Binder edits against an ArsR family regulator

The target was an ArsR family transcriptional regulator from Aeromicrobium marinum.

Target sequence: MADPTRSRLLMALLEGPAYPGDLARDLDLTRPNVSNHLACLRDCGIVVAEPEGRHTRYAVADPHLAGSLIALIDVTLAVDDSAPCIDKECVLPGCGSQGASA

Starting minibinder sequence: QSRRERLLIILIELLFPILSGFSPRENMSEEEAREYLRKNGFSKDLARADRELKKAGFSPSKRKALYEKAKELRKSLSSKERISIIEKIYKFLQ

Predicted complex (target, then binder):
Amino acid sequence: MADPTRSRLLMALLEGPAYPGDLARDLDLTRPNVSNHLACLRDCGIVVAEPEGRHTRYAVADPHLAGSLIALIDVTLAVDDSAPCIDKECVLPGCGSQGASA
Amino acid sequence: QSRRERLLIILIELLFPILSGFSPRENMSEEEAREYLRKNGFSKDLARADRELKKAGFSPSKRKALYEKAKELRKSLSSKERISIIEKIYKFLQ
């Protein structure tokens, strides 16, 4: 089950590597809460922790995972929800209709 | 919450059935992959994923664009890379 807090942290890390303190501040979360969720993401293999002196930087471990999620989000945001599909060559159900509101 | 964050939550919970539907393991034969997905509810999970997208207000145009991008991603990734992604997401969803 995806925890909303873990998903918010992952979204931030998809935008670039980040430090736990910055994540806590930017997302209005406690530092222990952030650290616990980052540990879970690391244990799942989704993120890596990179030591930088006294600080630790987190990043998405797999660029294929990161690229795939970003691509899916971007294509979804690029499509106008309110406009129907008017492509005459599209044969999928719902294309060419008013984009059934119900 | 930004619109992108809400989309990520939805897509992560649905990414597993979308990607797993074609190659859940690197060394599986096509028959083994189909049987694995049948046993674990692949067709039910994929149908559930589409129902959840409809419930979340994804228009037919958005669902079409999403499925077409998913096909592109599956083609651009090796079977090993797809399986690795799916296994990480599966662990994340547990």
């Amino acid at each position: 089950m995806a925890d909303p807090t873990r998903s918010r942290l992952l979204m931030a890390l998809l935008e670039g590597p980040a430090y736990p303190g910055d994540l806590a501040r930017d997302l209005d979360l406690t530092r222990p809460n952030v650290s616990n969720h980052l540990a879970c993401l690391r244990d799942c293999g989704i993120v890596v922790a990179e030591p930088e002196g006294r600080h630790t930087r987190y990043a998405v471990a797999d660029p294929h995972l990161a690229g795939s999620l970003i691509a899916l989000i971007d294509v979804t945001l690029a499509v106008d929800d309110s406009a129907p599909c008017i492509d005459k060559e599209c044969v999928l159900p719902g294309c060419g209709s008013q984009g059934a509101s119900a | 919450q930004s619109r992108r964050e809400r989309l990520l939550i939805i897509l992560i919970e649905l990414l597993f059935p979308i990607l797993s539907g074609f190659s859940p393991r690197e060394n599986m034969s096509e028959e083994e992959a189909r049987e694995y997905l049948r046993k674990n509810g692949f067709s039910k999970d994929l149908a559930r994923a589409d129902r959840e997208l409809k419930k979340a207000g994804f228009s037919p145009s958005k669902r079409k664009a999403l499925y077409e991008k998913a096909k592109e991603l599956r083609k651009s990734l090796s079977s090993k890379e797809r399986i690795s992604i799916i296994e990480k997401i599966y662990k994340f969803l547990q």

All structures and effects described here were computed, and none was confirmed by experiment.

The first step made the binder edits F58S and L93I. Loop residue F58 had rested on target T76, and L93 had shared a backbone hydrogen bond with target M1. When introduced into this binder, the edits were predicted to impair binding severely. No reliable complex emerged, perhaps because serine could not cover T76 as the ring had. The starting design remained the parent sequence, the best so far and the basis for further edits.

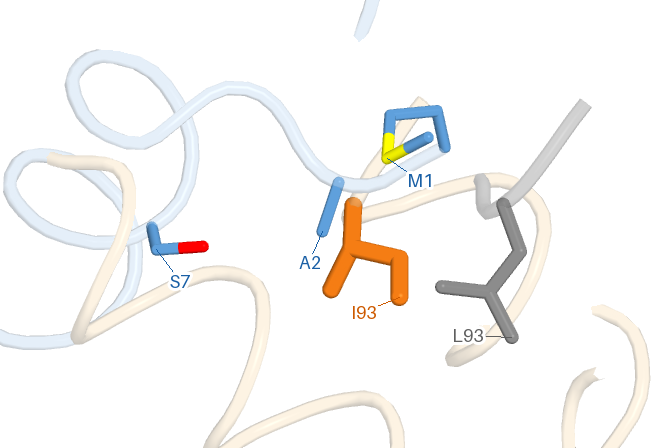
Binder edit L93I, with the old side chain in gray, the new one in orange, and target M1, A2 and S7 in blue. Throughout, dashed lines are the polar contacts of just the one model drawn; only those that persist from model to model count as bonds in the text.

Step two combined S59G and K88D. Binder S59 had hydrogen-bonded to target D81, and K88 in helix 5 had formed a salt bridge with target D62. Predicted engagement of the target waned, and the edits were dropped. The binder's placement became uncertain. Losing a hydroxyl and setting one acid near another could both have contributed.

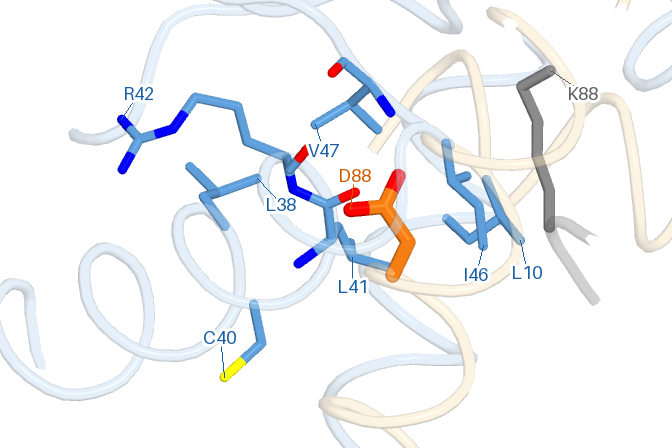
Binder edit K88D, with target residues including L41, R42 and I46.

Step three placed K64T and A65I in helix 4, where K64 had lain against target C90 and A65 had grazed target V75 and V79. Modelled affinity stood far below that of the parent sequence, which was kept. No dependable arrangement was found, although two beta-branched residues may have suited the helix poorly.

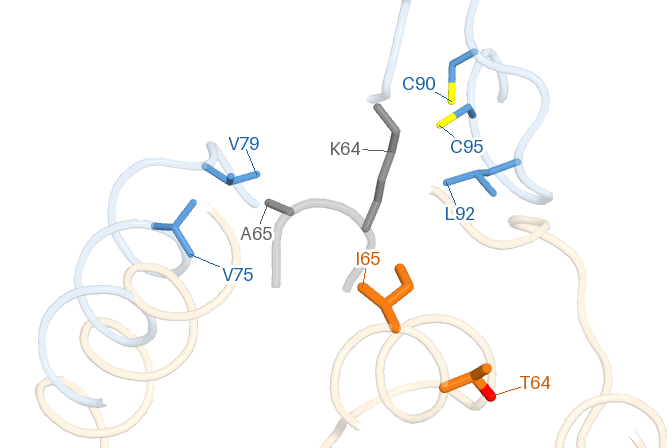
Binder edits K64T and A65I, with target V75, V79 and C90.

Step four paired S23G, in a loop without lasting target contact, with L93K, at the residue whose backbone bonded to target M1. With this variant, binding was expected to increase, and it became the parent sequence. K93 only brushed M1, while binder K62 gained a hydrogen bond to the backbone of target T76. Contacts at the edited positions did not explain the gain.

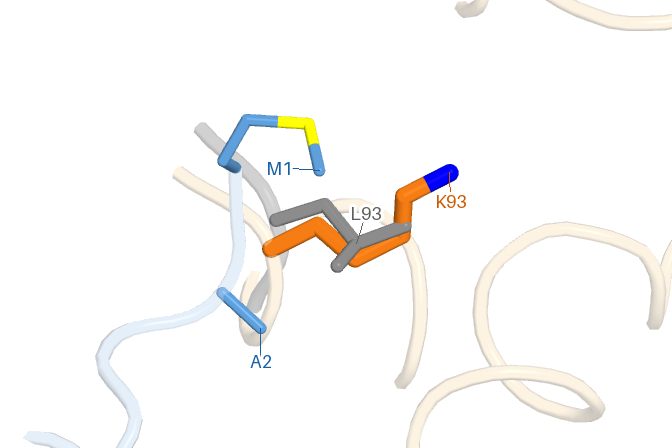
Binder edit L93K, with target M1 and A2.

Step five brought D50L, L66I and I89F. Binder D50 had no stable partner on the target, L66 had touched target L72, and I89 had touched target L65. Once these edits were introduced, the computed interaction weakened, and they were discarded. L50 reached target L92, F89 stayed on L65, and I66 met target T76 instead of L72. The altered packing at position 66 or the bulk at 89 may have outweighed the added contact.

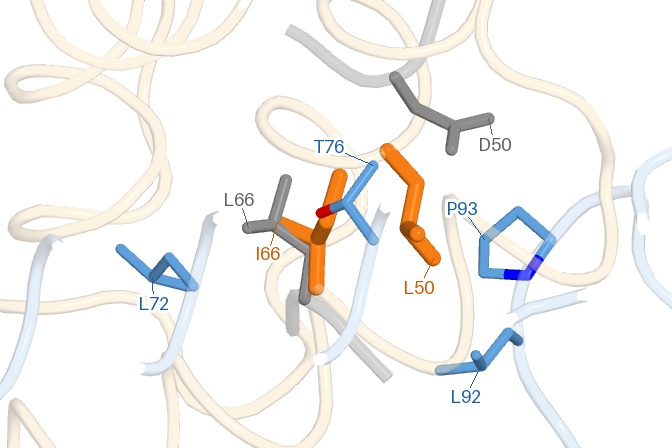
Binder edits L66I and D50L, with target L72, T76, L92 and P93.

Step six comprised R4A, E13R and K88L. Binder R4 had spanned target M11, I73 and L77 and paired with target E15. E13 had touched target M1, and K88 had paired with target D62. The edits impaired predicted binding and were not retained. A4 scarcely reached M11, R13 found no steady partner, and L88 kept its neighbors without the charge. The loss of two salt bridges and some helix 1 packing was a plausible cause.

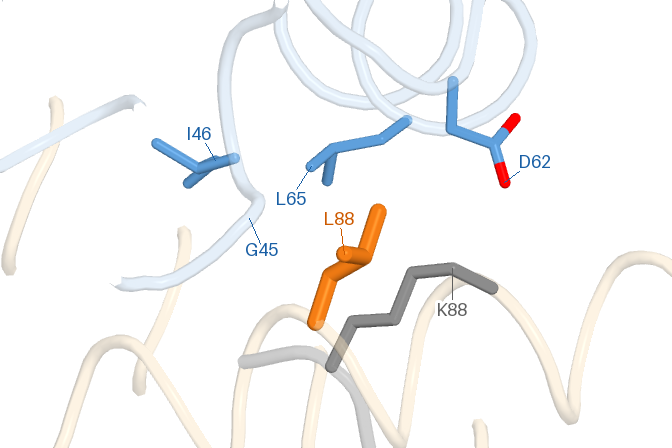
Binder edit K88L, with target G45, I46, D62 and L65.

Step seven made I9T, F58V and A65S. Binder I9 had contacted target S7, F58 had covered target T76, and A65 had sat at the edge of target V75 and V79. Modelled engagement fell sharply, leaving the parent sequence in place. No trustworthy complex was obtained, but all three edits reduced nonpolar character, which may have loosened the packing.

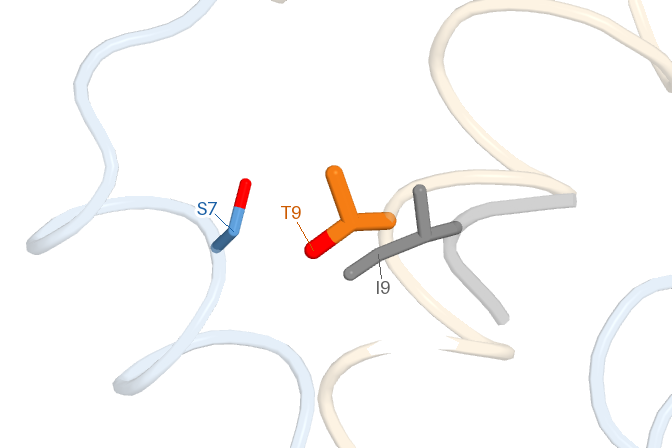
Binder edit I9T, with target S7.

Step eight combined P17A, F22G, I89L and K93L. Binder P17 and F22 had made no lasting target contact, I89 had rested on target L65, and K93 had skimmed target M1. Predicted affinity stood above that of the parent sequence, and all four edits were carried forward. L89 and L93 kept the same partners. Binder L11, L15 and L66 gained contacts with target T76, L72 and V75, respectively, while R4 lost packing. Removing proline from helix 1 might have helped it settle, although no edit was tested alone.

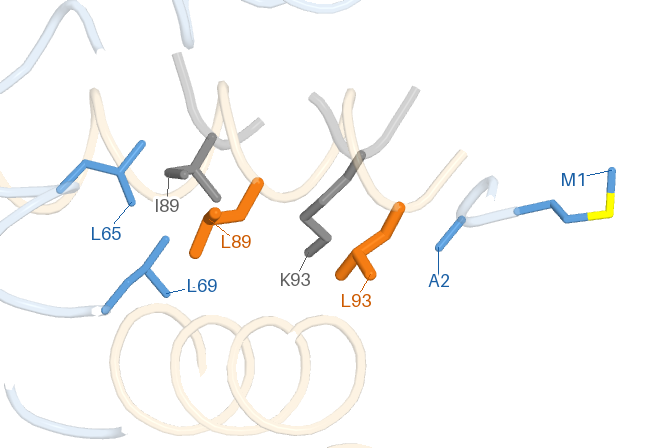
Binder edits I89L and K93L, with target M1, A2, L65 and L69.

Step nine introduced A65K, K69E, A70I and L93T. Binder K69 had stretched across target A71, L72 and V75, whereas the other three had made only glancing contacts. For this variant, binding was expected to decrease greatly, and it was set aside. The binder could not be placed reliably. Glutamate may have lacked the nonpolar reach of lysine, or the replacements for alanine may have crowded helix 4.

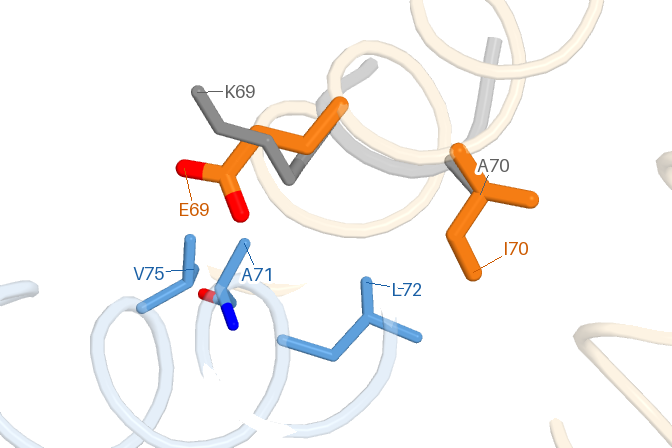
Binder edits K69E and A70I, with target A71, L72 and V75.

Step ten made L15I and K91R. Binder L15 had lain against target S68 and L72, and K91 against target C44. Once the pair was introduced, the predicted interaction weakened, so the parent sequence stayed. R91 retained C44, but I15 retained only L72. Moving the branch nearer the backbone may have worsened the fit against this target helix.

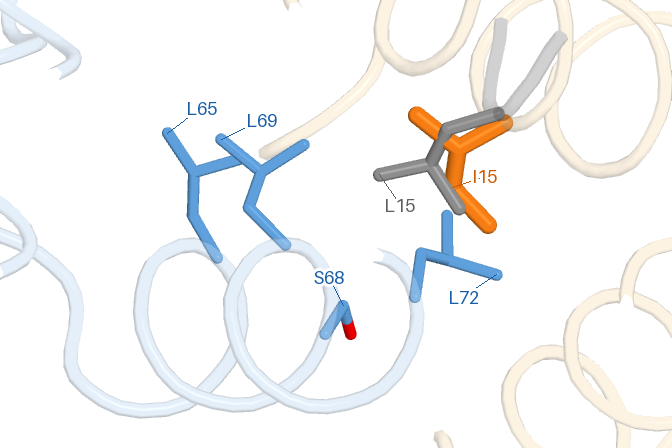
Binder edit L15I, with target L65, S68, L69 and L72.

Step eleven joined I12L, K62R, L66Q and K88L. Binder I12 had touched target L69, and K62 had bonded to the target's T76 backbone and D81 side chain. L66 had covered target L72, V75 and T76, and K88 had met target G45. In this binder, the edits greatly impaired computed binding and were rejected. No clear binding mode remained. Polar glutamine on a largely nonpolar patch was one possible cause among several.

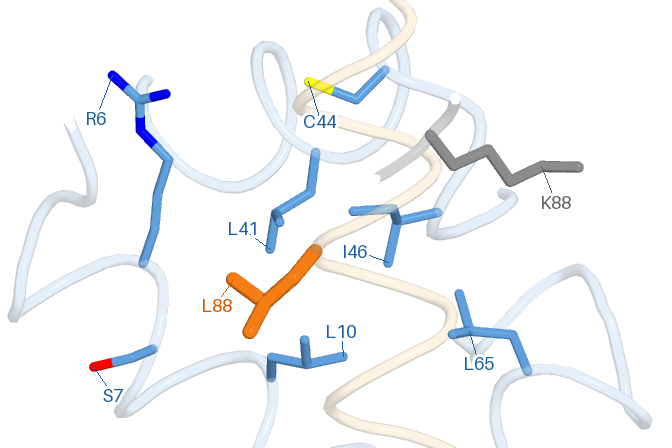
Binder edit K88L, with target residues including C44, I46 and L65.

Step twelve tested R4L, R63S, L73S and E81T. Binder R4 had paired with target E15, and R63 had brushed the target's L92 to G94 loop. L73 had covered target S68, A71 and L72, and E81 had hydrogen-bonded to target H64. Predicted engagement waned steeply, and the parent sequence was unchanged. The complex was poorly defined, plausibly because hydrophobic cover and polar pairings were removed together.

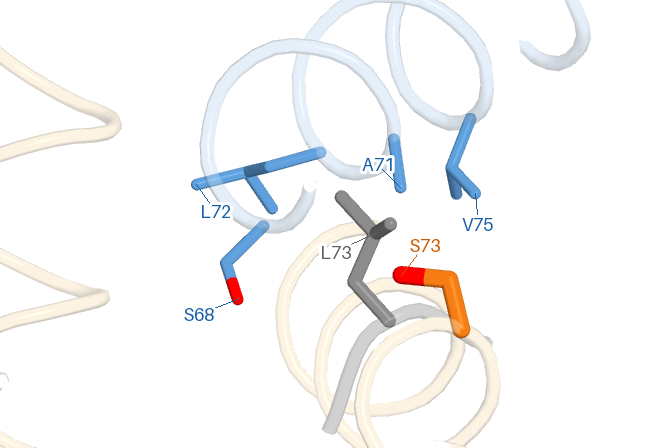
Binder edit L73S, with target S68, A71, L72 and V75.

Step thirteen paired L66W, at the leucine on target L72, V75 and T76, with E81S, at the glutamate bonded to target H64. Computed affinity stood below that of the parent sequence, which was retained. W66 kept those partners and added a hydrogen bond to the L72 backbone, but binder L11 and F58 lost T76, and S81 hardly reached H64. The indole may have displaced its neighbors, while serine was probably too short.

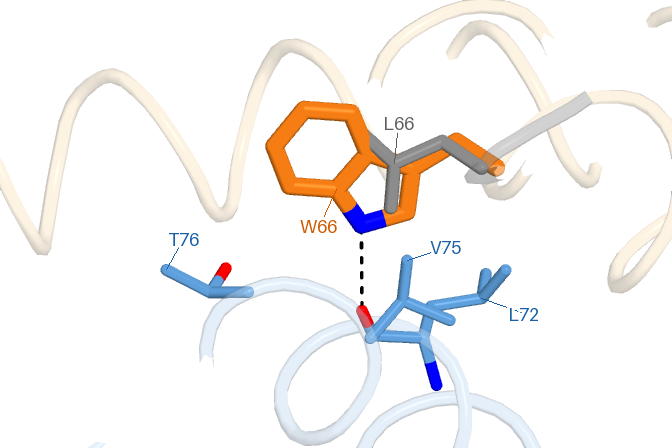
Binder edit L66W, with target L72, V75 and T76.

Step fourteen made L8A, L15Q and L73M. Binder L8 had nestled among target S7, L10, M11, L14 and L69, while L15 and L73 had shared target S68 and L72. Binding by this variant was expected to fall far below that of the parent sequence, and it was dropped. No credible docking was found. Alanine probably left a gap, and glutamine put an amide where a hydrocarbon had been.

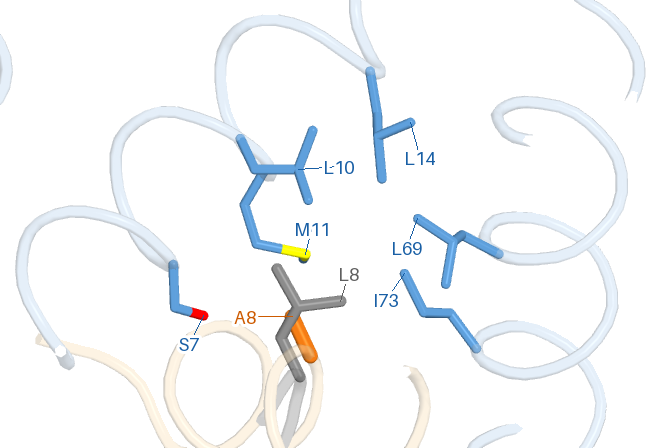
Binder edit L8A, with target S7, L10, M11, L14 and L69.

Step fifteen combined S61R, A65D and K88I. Binder S61 had hydrogen-bonded to the target backbone from A83 to C85, A65 had grazed target V75 and V79, and K88 had touched target G45. With these edits in place, the modelled interaction persisted about unaltered, and the parent sequence was kept. R61 lost the backbone bonds, D65 remained marginal, and I88 added target I46. Gains and losses may have cancelled.

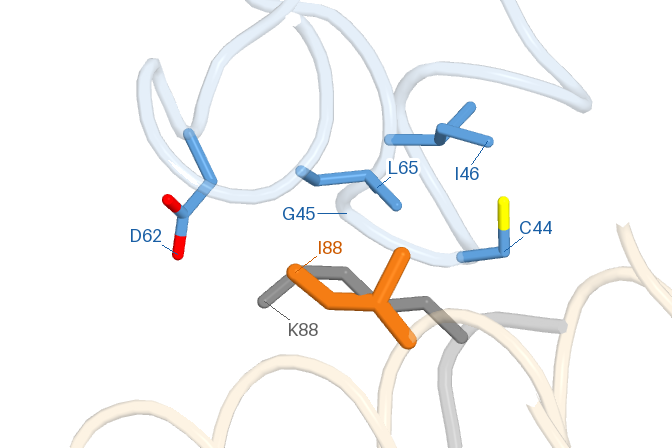
Binder edit K88I, with target G45, I46 and D62.

Step sixteen introduced L73F and L77K. Binder L73 had covered target S68, A71 and L72, and binder L77 had leaned on target H64. The edits were predicted to impair binding severely and were not adopted. K77 still met H64, but F73 shifted to target H64, L65 and S68. Binder E81 lost H64, and L15 lost L72, suggesting that the ring had disturbed the surrounding fit.

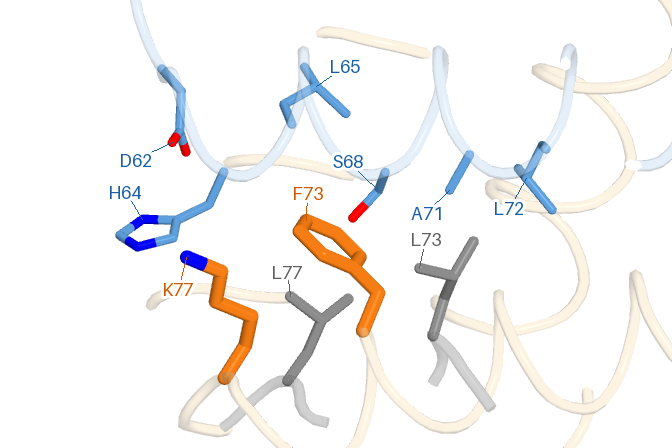
Binder edits L73F and L77K, with target H64, L65, S68 and L72.

Step seventeen made L37W, K44R and D50L. Binder L37 and K44 had lacked steady target contacts, and D50 in helix 3 had just reached target P93. Predicted engagement intensified, and the variant became the parent sequence. W37 and R44 gained no lasting partners, while L50 and binder F42 settled against target L92 and P93. Leucine likely suited this nonpolar loop segment better than aspartate. In step five, its companion edits may have masked that benefit.

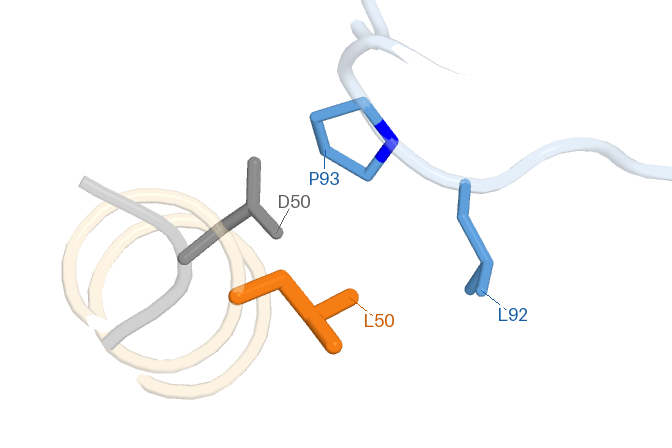
Binder edit D50L, with target L92 and P93.

Step eighteen paired F16M in helix 1 with E68K in helix 4, at positions without persistent target contact. Modelled affinity stood above that of the parent sequence, and both edits were kept. Neither new residue engaged the target steadily, so direct contacts did not explain the result. Elsewhere, binder R4 regained target M11, E5 met target S7, and K88 recovered its salt bridge with target D62, suggesting an indirect effect.

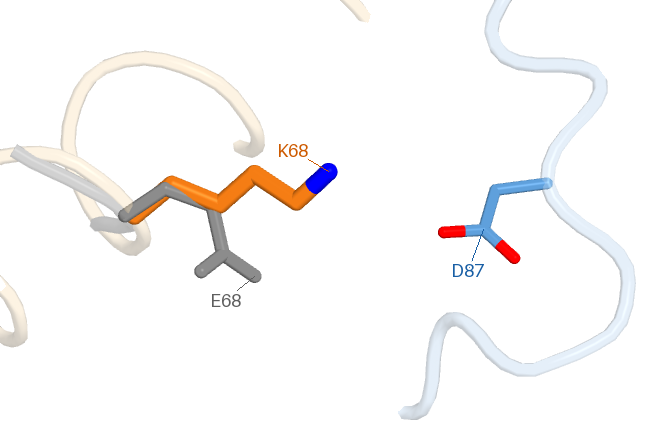
Binder edit E68K, with target D87.

This variant was the best overall and was predicted to bind far better than the start, in a confidently modelled complex. It carried F16M, P17A, F22G, S23G, L37W, K44R, D50L, E68K and I89L, with position 93 restored to leucine.

Final sequence: QSRRERLLIILIELLMAILSGGGPRENMSEEEAREYWRKNGFSRDLARALRELKKAGFSPSKRKALYKKAKELRKSLSSKERISIIEKLYKFLQ

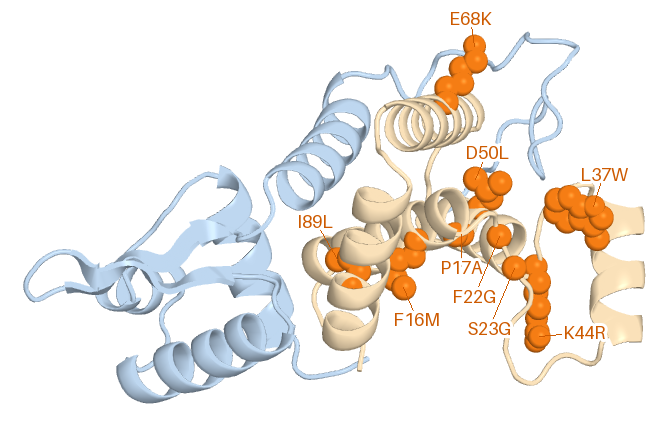
The final complex, with the target in pale blue, the binder in pale orange, and side chains that differ from the start as orange spheres.

The predictions favored an aliphatic binder surface against the target's helical stretch from L65 to T76, supplied by L11, I12, L15, L66, L73, I85, L89 and the stem of K69. Binder L8 covered target L10 and M11, while the rings of F58 and F92 lay on target T76 and the target's L41 and I46, respectively. Nonpolar L50 and F42 extended the interface to the target loop at L92. Around this core, the favored designs matched binder K62, K64 and K88 with target D81, D87 and D62, and binder E5 and E81 with target R8 and H64, although one variant lost the charge at 88 without a net penalty.

Because edits always came in groups, the preferences of single positions remained inferences. Every variant that replaced binder L15, L66 or L73 fared worse, whether the substitute was polar, aromatic or another nonpolar chain, as did every variant that shortened F58 or E81. The predictions thus favored keeping these leucines and their polar surroundings, avoiding added bulk or polarity in the core, and making changes mainly at the margin of the interface or away from it.